The starting design is a 64-residue helical minibinder set against a helix-turn-helix protein from Betaproteobacteria.

Target sequence: MTKQLPPVTDPSFRSALKAARENMRFSYRELARRAGIHAVMPSRYENADSADATLPSFATWEKLNAALFPTDAEAAESMTSPDEVRLKDASVEEIVAELKRRGAESVAINW

Starting binder sequence: SYGIPPSALYHGVRFYLEKSKGDKEIAFFALKKEFPKIKDRDIRELVNAKSSEELKRLIYRILN

This is the structural model for those sequences.
């Protein structure tokens, strides 16, 4: 089963984005860099009360998911250093568990 | 009022039209599922809006 953010229409979208970013230990700037979006945008997606609050397009939503919920193959390919993979050894166990779960389940459909 | 934030509806329409690659029927059913309290006719108008300004005007009418 592949995790992803709720759709932008979901009232929980902003809190889910914040939780996913904080789970990855990403700053706003780091999430923006990884997703390939402007550095100001993650805070605008998370904070409904700001004058500049907005919600992502579908294309941006896909980029956010790729940054926040990479598959094992995407995580390995996006790493420019093996040290980043080793620094996340506890998360490696989560990746292994996800792979075993995918082997027991057919293709998960997520949006 | 429906309790739906206008921005959620605005970005939702654009989100599902983009996701469906412009297929208005697919976008219609996705929006109907997400906003079941909005009348089918109103969702039809939203997916057929010709501009962002028309979309905003329709949303204002529908939610008020």
């Amino acid at each position: 089963m592949t995790k992803q953010l709720p759709p932008v229409t979901d009232p929980s979208f902003r809190s889910a984005l914040k939780a996913a970013r904080e789970n990855m230990r990403f700053s706003y700037r780091e999430l923006a860099r990884r997703a390939g979006i402007h550095a100001v945008m993650p805070s605008r997606y998370e904070n409904a009360d700001s004058a500049d609050a907005t919600l992502p397009s579908f294309a941006t939503w896909e980029k956010l998911n790729a940054a926040l919920f990479p598959t094992d193959a995407e995580a390995a390919e996006s790493m420019t250093s093996p040290d980043e993979v080793r620094l996340k050894d506890a998360s490696v166990e989560e990746i292994v568990a996800e792979l075993k779960r995918r082997g027991a389940e057919s293709v998960a459909i997520n949006w | 009022s429906y309790g739906i934030p206008p921005s959620a509806l605005y970005h939702g329409v654009r989100f599902y039209l983009e996701k469906s690659k412009g297929d208005k029927e697919i976008a219609f059913f996705a929006l109907k599922k997400e906003f079941p309290k909005i009348k089918d006719r109103d969702i039809r108008e939203l997916v057929n809006a010709k501009s962002s300004e028309e979309l905003k005007r329709l949303i204002y009418r529908i939610l008020n």

The binder rests mainly on its first helix. From there, Phe15 lies against a hydrophobic patch formed by target Pro7, Val8, Phe58 and Trp61, while His11 hydrogen-bonds to target Thr54 and leans on Leu55. Binder Glu18 hydrogen-bonds to the backbone of target Phe58 and Ala59, and both it and binder Lys19 touch Phe58. Binder Glu34, in helix 2, and Phe35, in the following loop, meet target Thr9.

All structures and binding changes here are computed, not measured, with outcomes reflecting how a structure prediction model scores each variant's interface.

## Mutant 1: positions 11 and 18

The binder substitutions His11→Asp and Glu18→Asp rank far worse than the start, and the model cannot place the mutant reliably. Aspartate lacks the ring that His11 lays against target Leu55, and it has less reach than glutamate toward the backbone of target Phe58 and Ala59. Either change could be responsible, and the start remains the current lead.

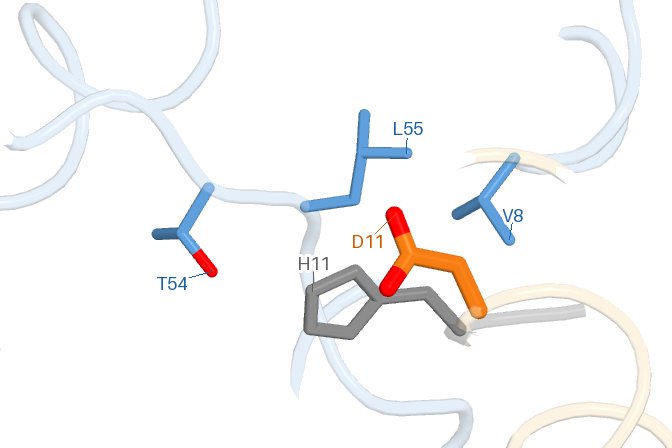
His11→Asp near target Val8, Thr54 and Leu55, with the old side chain gray, the new one orange and target residues blue. Here and below, any dashes link polar atoms that lie close in one sampled model; the text follows the consensus of the predictions, so the two can differ.

## Mutant 2: positions 11 and 33

With His11→Ala and Lys33→Arg, computed binding goes down sharply, leaving no dependable pose. Alanine cannot make the side-chain hydrogen bond to target Thr54 and offers Leu55 little surface. Binder Lys33, in helix 2, has no lasting contact with the target and arginine keeps its charge, so position 11 is the likelier cause.

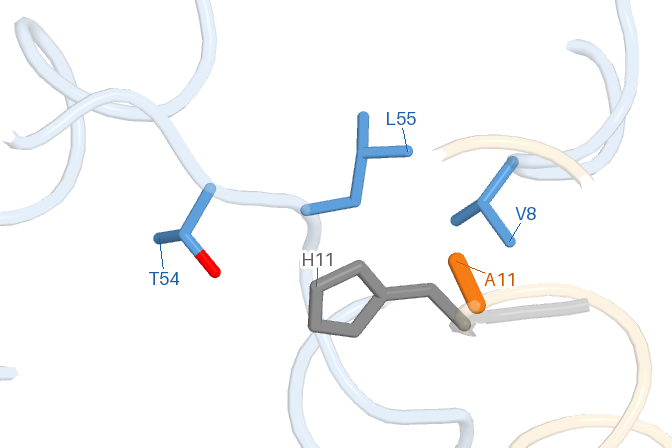
His11→Ala beside target Val8, Thr54 and Leu55.

## Mutant 3: positions 8 and 35

Combining Ala8→Arg with Phe35→Gly is expected to reduce affinity greatly. Binder Ala8, in helix 1, only grazes target Thr9 and Leu55, and a long, charged side chain may fit poorly there. Glycine removes the ring that rests on Thr9 and may also loosen the binder's loop. The mutant has no clear binding mode in which to check either idea.

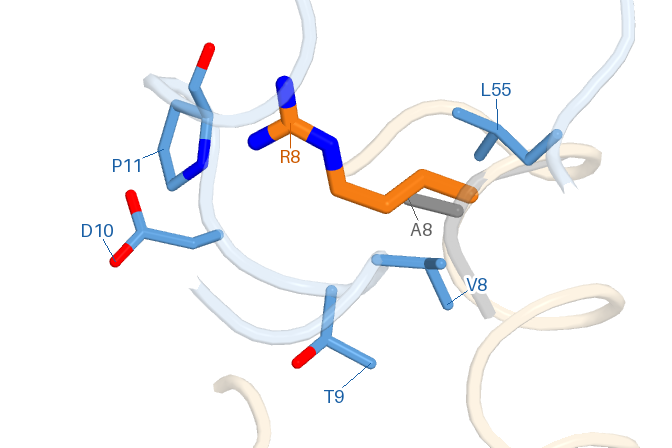
Ala8→Arg with target Val8, Thr9, Asp10, Pro11 and Leu55.

## Mutant 4: positions 15 and 35

Phe15→Val and Phe35→Val give a mutant that is far inferior by the score, with an uncertain position on the target. Both replace a broad ring with a short, branched side chain. Valine probably cannot span the target patch from Pro7 to Trp61 or cover Thr9 as well, although the two effects are not separated.

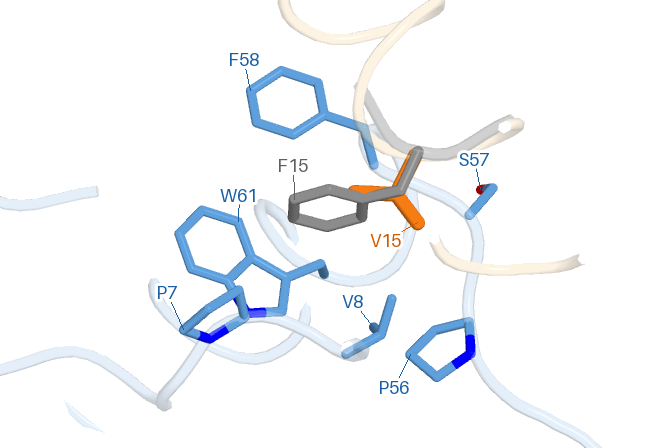
Phe15→Val among target Pro7, Val8, Phe58 and Trp61.

## Mutant 5: positions 11 and 15

After His11→Tyr and Phe15→Trp, predicted affinity is much lower and no convincing complex forms. Both positions stay aromatic, but both grow. Tyrosine moves the polar group that would meet target Thr54, and tryptophan may crowd the patch around target Phe58 and Trp61. Aromatic character alone appears insufficient for this pair.

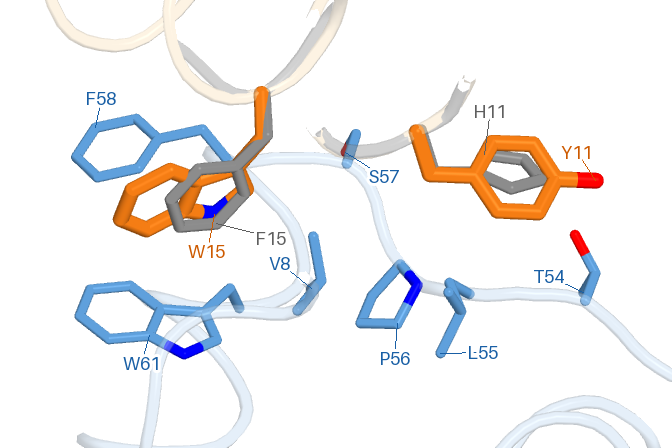
His11→Tyr and Phe15→Trp facing target Val8, Thr54, Leu55, Phe58 and Trp61.

## Mutant 6: positions 52 and 59

Ser52→Lys together with Ile59→Val ranks better than the start. Both residues lie in binder helix 4, and neither holds a consistent contact with the target before or after, so the contacts do not explain the gain. An indirect effect through the binder's fold or charge is possible. This mutant becomes the current lead, carrying both substitutions forward.

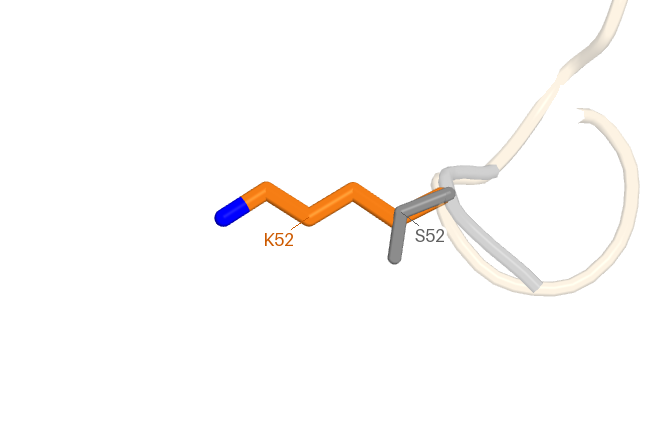
Ser52→Lys, with no target residue near enough to be drawn.

## Mutant 7: positions 8 and 60

Adding Ala8→Leu and Tyr60→Arg is expected to enhance affinity. Where alanine only brushes target Thr9 and Leu55, leucine sits against Thr9, plausibly covering more of its nonpolar surface. Binder position 60, in helix 4, makes no regular target contact in either form. Leucine offers the more visible explanation, but it is not tested alone. Both substitutions join the current lead.

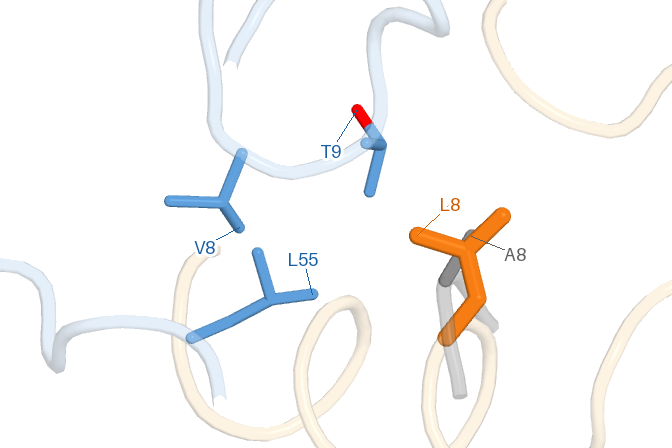
Ala8→Leu next to target Val8, Thr9 and Leu55.

## Mutant 8: positions 12 and 15

Gly12→His with Phe15→Val ranks far worse than the current lead, and the model finds no reliable placement. Binder Gly12 lies just within reach of target Thr9, where a histidine ring may not have room. Binder Phe15, which in the current lead touches target Ser57 as well as the hydrophobic patch, again loses its ring. Both mutants with Val15 fare badly, though each carries a second change.

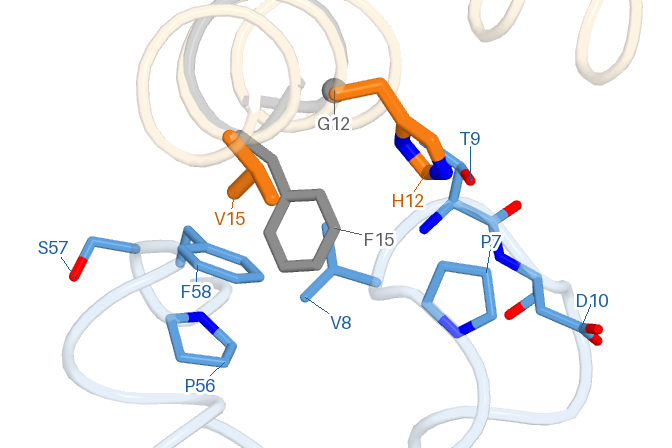
Gly12→His and Phe15→Val near target Pro7, Val8, Thr9, Ser57 and Phe58.

## Mutant 9: positions 15 and 18

For Phe15→Tyr plus Glu18→Tyr, computed binding goes down steeply and the pose becomes uncertain. The first substitution brings a hydroxyl into a largely nonpolar patch of the target. The second replaces a carboxylate, well suited to accepting backbone hydrogen bonds from target Phe58 and Ala59, with a bulky neutral ring. Either could unseat helix 1.

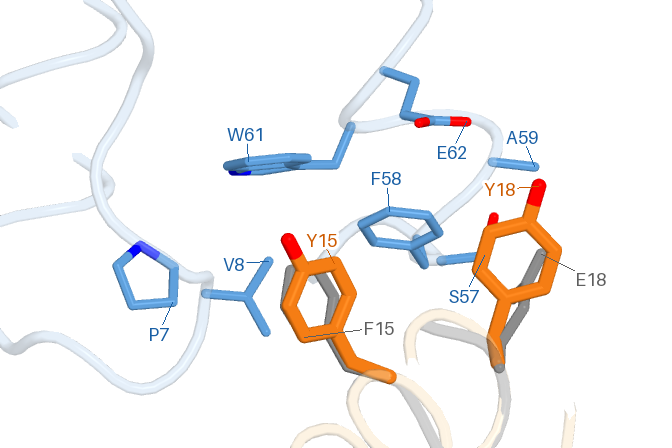
Phe15→Tyr and Glu18→Tyr opposite target Pro7, Val8, Phe58, Ala59 and Trp61.

## Mutant 10: positions 34 and 35

The pair Glu34→Arg and Phe35→Tyr is markedly inferior by the score, with no well-defined complex. In the current lead, both binder residues press against target Thr9, and Glu34 also hydrogen-bonds to it. Arginine reverses the charge and adds length, while tyrosine adds a polar tip, so the pair may overfill the space around that threonine.

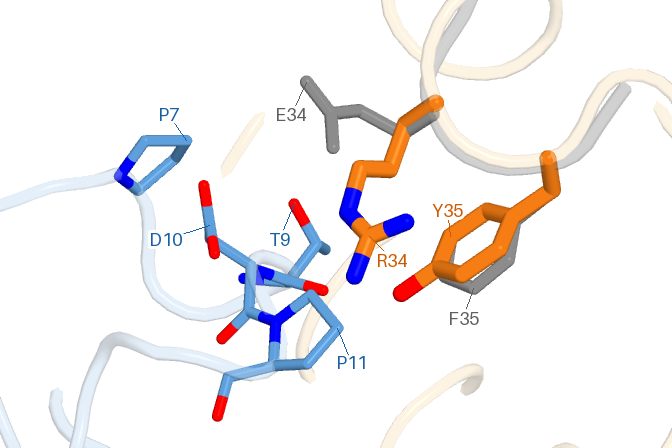
Glu34→Arg and Phe35→Tyr alongside target Pro7, Thr9, Asp10 and Pro11.

## Mutant 11: positions 18 and 35

When Glu18→Lys accompanies Phe35→Tyr, predicted affinity is far lower. The binder no longer settles into a trustworthy pose. Lysine's charged amine cannot accept hydrogen bonds, so it is unlikely to replace glutamate at the backbone of target Phe58 and Ala59. Tyrosine in place of the ring that meets target Thr9 may contribute too.

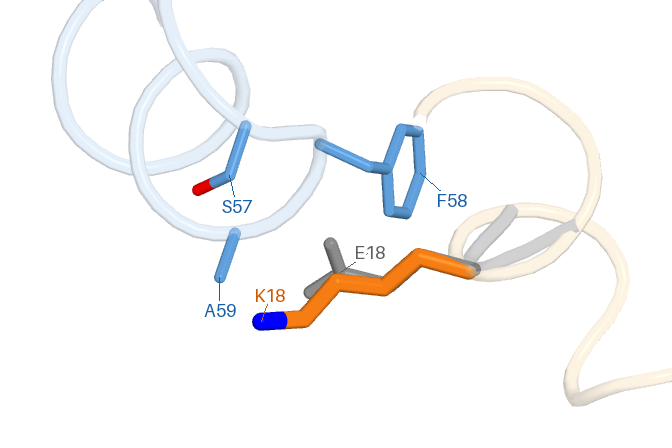
Glu18→Lys by target Ser57, Phe58 and Ala59.

## Mutant 12: positions 16 and 34

Tyr16→Glu and Glu34→Asp leave computed binding about the same. The shorter acid at binder position 34 keeps both the hydrogen bond and the packing with target Thr9. In helix 1, Tyr16 only skims target Pro7 and Thr9, and glutamate still skims Thr9. So little changes at the interface that a level result is reasonable. Neither substitution is kept.

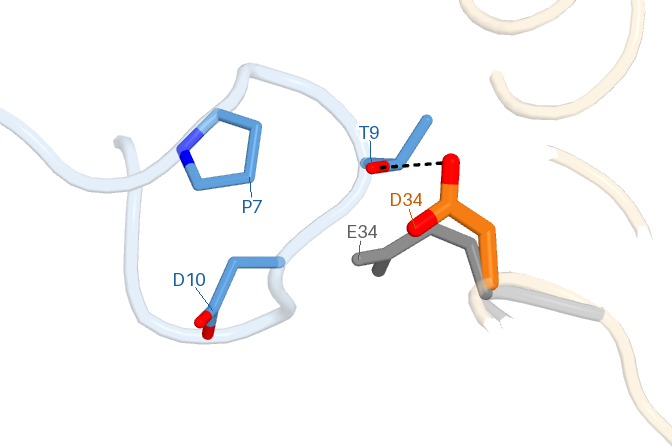
Glu34→Asp near target Pro7, Thr9 and Asp10.

## Mutant 13: position 35

On its own, Phe35→Trp ranks worse than the current lead. Tryptophan rests on target Thr9 just as phenylalanine does, and its larger ring finds no new partner. The loss belongs to this substitution, although the contacts do not show why. The indole may sit less comfortably between the binder's loop and the target.

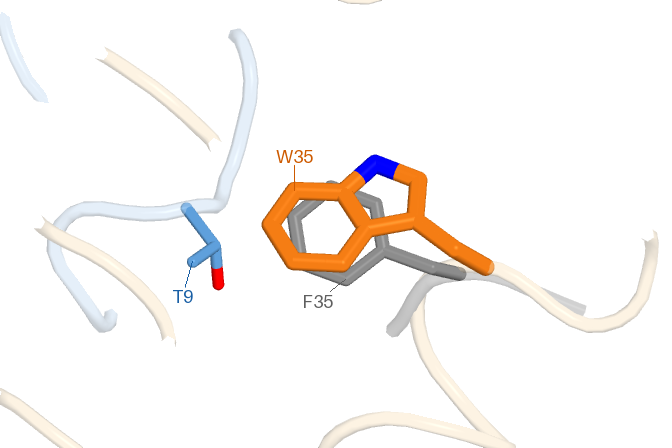
Phe35→Trp against target Thr9.

## Mutant 14: positions 11 and 34

His11→Trp with Glu34→Thr is expected to reduce affinity severely. Binder Trp11 retains the contact with target Leu55, which is histidine's only steady partner in the current lead. Thr34 still touches target Thr9 but loses the hydrogen bond. Elsewhere, binder Tyr16 gains a hydrogen bond to Thr9, and Phe15 loses contact with target Ser57. These changes suggest a shifted interface, which either substitution could cause.

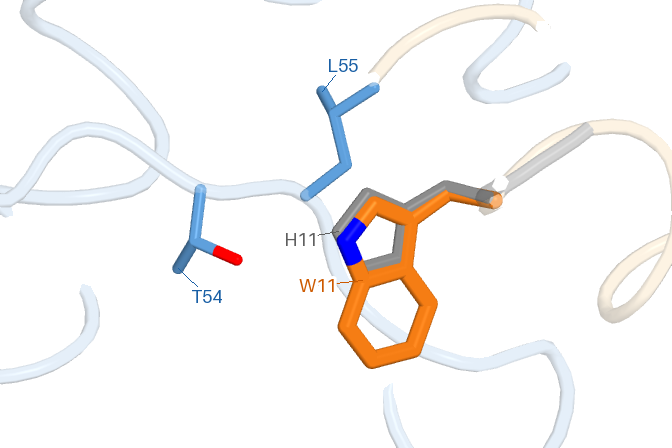
His11→Trp beside target Thr54 and Leu55.

## Mutant 15: positions 18 and 35

A mutant carrying Glu18→Arg and Phe35→Ile ranks far worse and cannot be positioned with any certainty. Like lysine, arginine is a hydrogen-bond donor where the backbone of target Phe58 and Ala59 appears to need an acceptor. Isoleucine keeps binder position 35 hydrophobic but offers target Thr9 no flat ring, which may add to the loss.

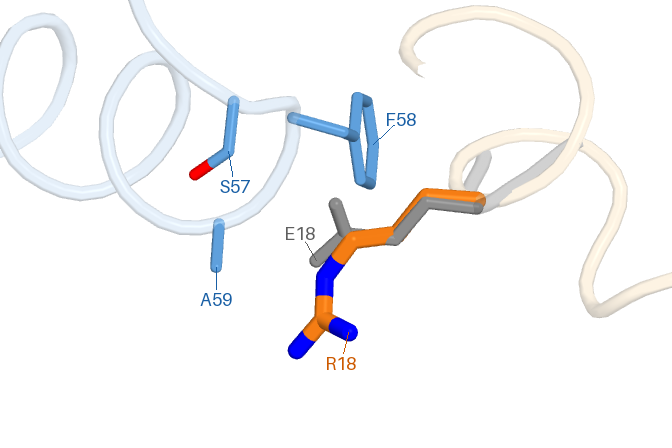
Glu18→Arg facing target Ser57, Phe58 and Ala59.

## Mutant 16: positions 18 and 52

With Glu18→Asp and Lys52→Thr, predicted affinity is lower. Aspartate preserves the backbone hydrogen bonds to target Phe58 and Ala59, along with the packing against Phe58, and binder position 52 stays out of steady contact. The shorter acid may bond with poorer geometry, but Lys52 belongs to an earlier gain and its removal could also matter. That Asp18 can hold a pose here suggests His11→Asp is the greater problem in mutant 1, though the backgrounds differ.

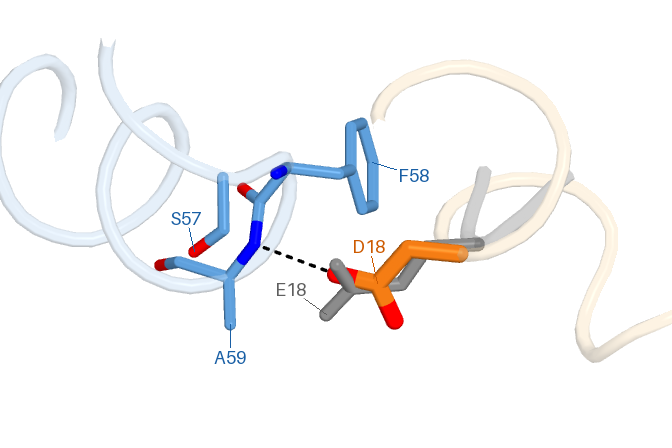
Glu18→Asp with target Ser57, Phe58 and Ala59.

## Mutant 17: positions 11 and 19

His11→Ala and Lys19→Met send computed binding far down, and no credible pose remains. Alanine removes the ring that meets target Leu55. Methionine could in principle lie against target Phe58 as the lysine chain does, though without its charge. Since mutant 2 shares His11→Ala and fares similarly, the histidine is the stronger suspect.

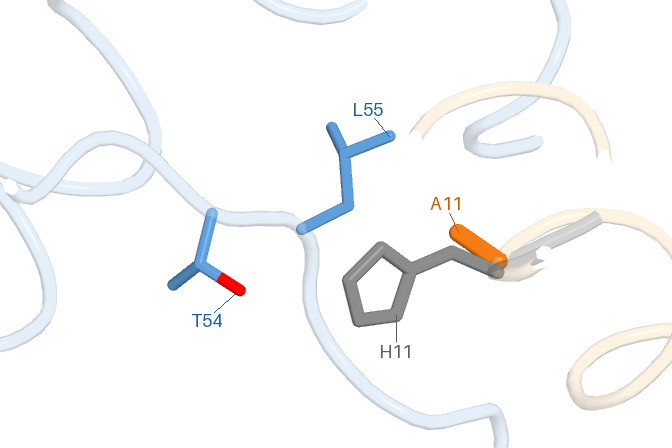
His11→Ala next to target Thr54 and Leu55.

## Mutant 18: positions 12 and 35

Gly12→Thr paired with Phe35→Tyr is far inferior by the score, and its placement is unreliable. Threonine adds a branched side chain where binder helix 1 passes close to target Thr9, possibly holding the surfaces apart. Tyr35 alters another neighbor of Thr9 and also appears in mutants 10 and 11, so the loss cannot be assigned to position 12 alone.

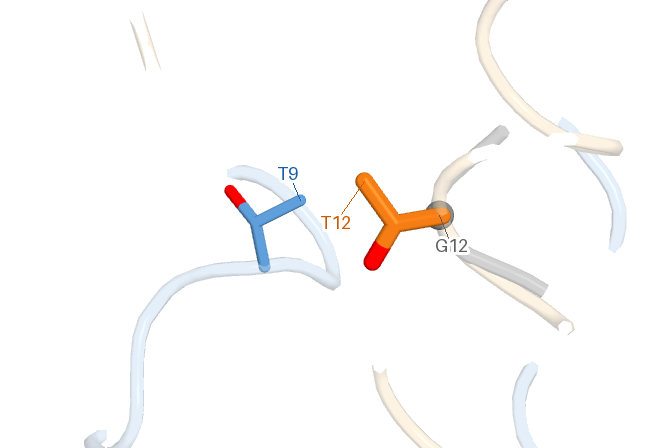
Gly12→Thr near target Thr9.

## Mutant 19: position 34

The single substitution Glu34→Ala is expected to enhance affinity, and it enters the current lead. Alanine gives up the hydrogen bond to target Thr9 but stays in contact, and binder Tyr16 now packs against Thr9 too. The small side chain may leave Tyr16 more room or avoid the cost of partly burying a charge. The hydrogen bond thus appears dispensable, making its loss an unlikely explanation for mutant 14.

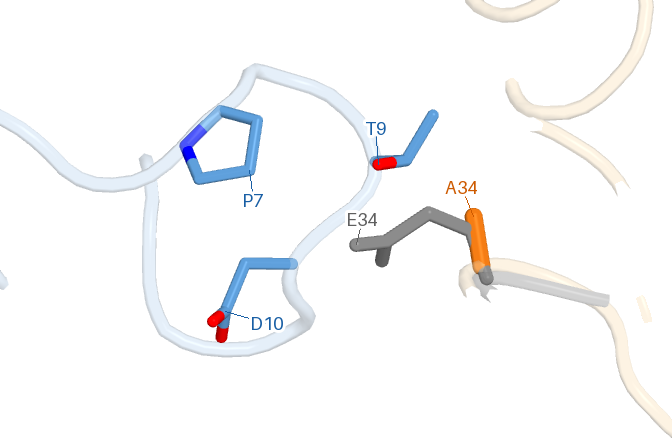
Glu34→Ala beside target Pro7, Thr9 and Asp10.

## The best design and what the target favors

Mutant 19 is the best design overall. It carries Ala8→Leu, Glu34→Ala, Ser52→Lys, Ile59→Val and Tyr60→Arg, ranks far better than the start, and has a confidently predicted interface.

Final binder sequence: SYGIPPSLLYHGVRFYLEKSKGDKEIAFFALKKAFPKIKDRDIRELVNAKSKEELKRLVRRILN

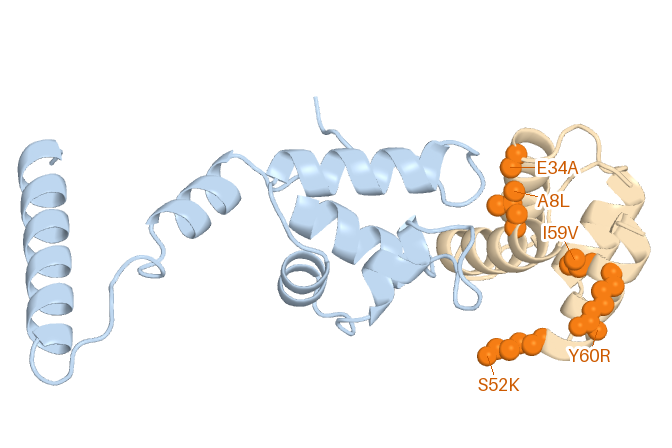
The whole final complex, with the target pale blue, the binder pale orange and side chains that differ from the start as orange spheres.

The predictions favor a binder whose first helix carries most of the interface. Phe15 covers target Pro7, Val8, Ser57, Phe58 and Trp61. His11 supplies a compact polar ring that touches target Leu55 and, in the final model, hydrogen-bonds to Thr54. Glu18 offers a carboxylate to the backbone of target Phe58 and Ala59, with binder Lys19 lying against Phe58. Every mutant that alters position 11, 15 or 18 ranks worse, though always with two substitutions at once. The safer course is to keep those ring sizes and avoid a positive charge or an aromatic ring at 18.

Around target Thr9, the predictions favor close, mostly nonpolar packing from binder Leu8, Tyr16, Ala34 and Phe35, with Tyr16 also providing a hydrogen bond. The firmest evidence comes from single substitutions, which prefer alanine to glutamate at 34 and phenylalanine to tryptophan at 35. The helix 4 substitutions accompany gains but have no evident interface role. On the weaker evidence of paired substitutions, the predictions argue against arginine at 8, histidine or threonine in place of Gly12, and glycine, valine, isoleucine or tyrosine in place of Phe35.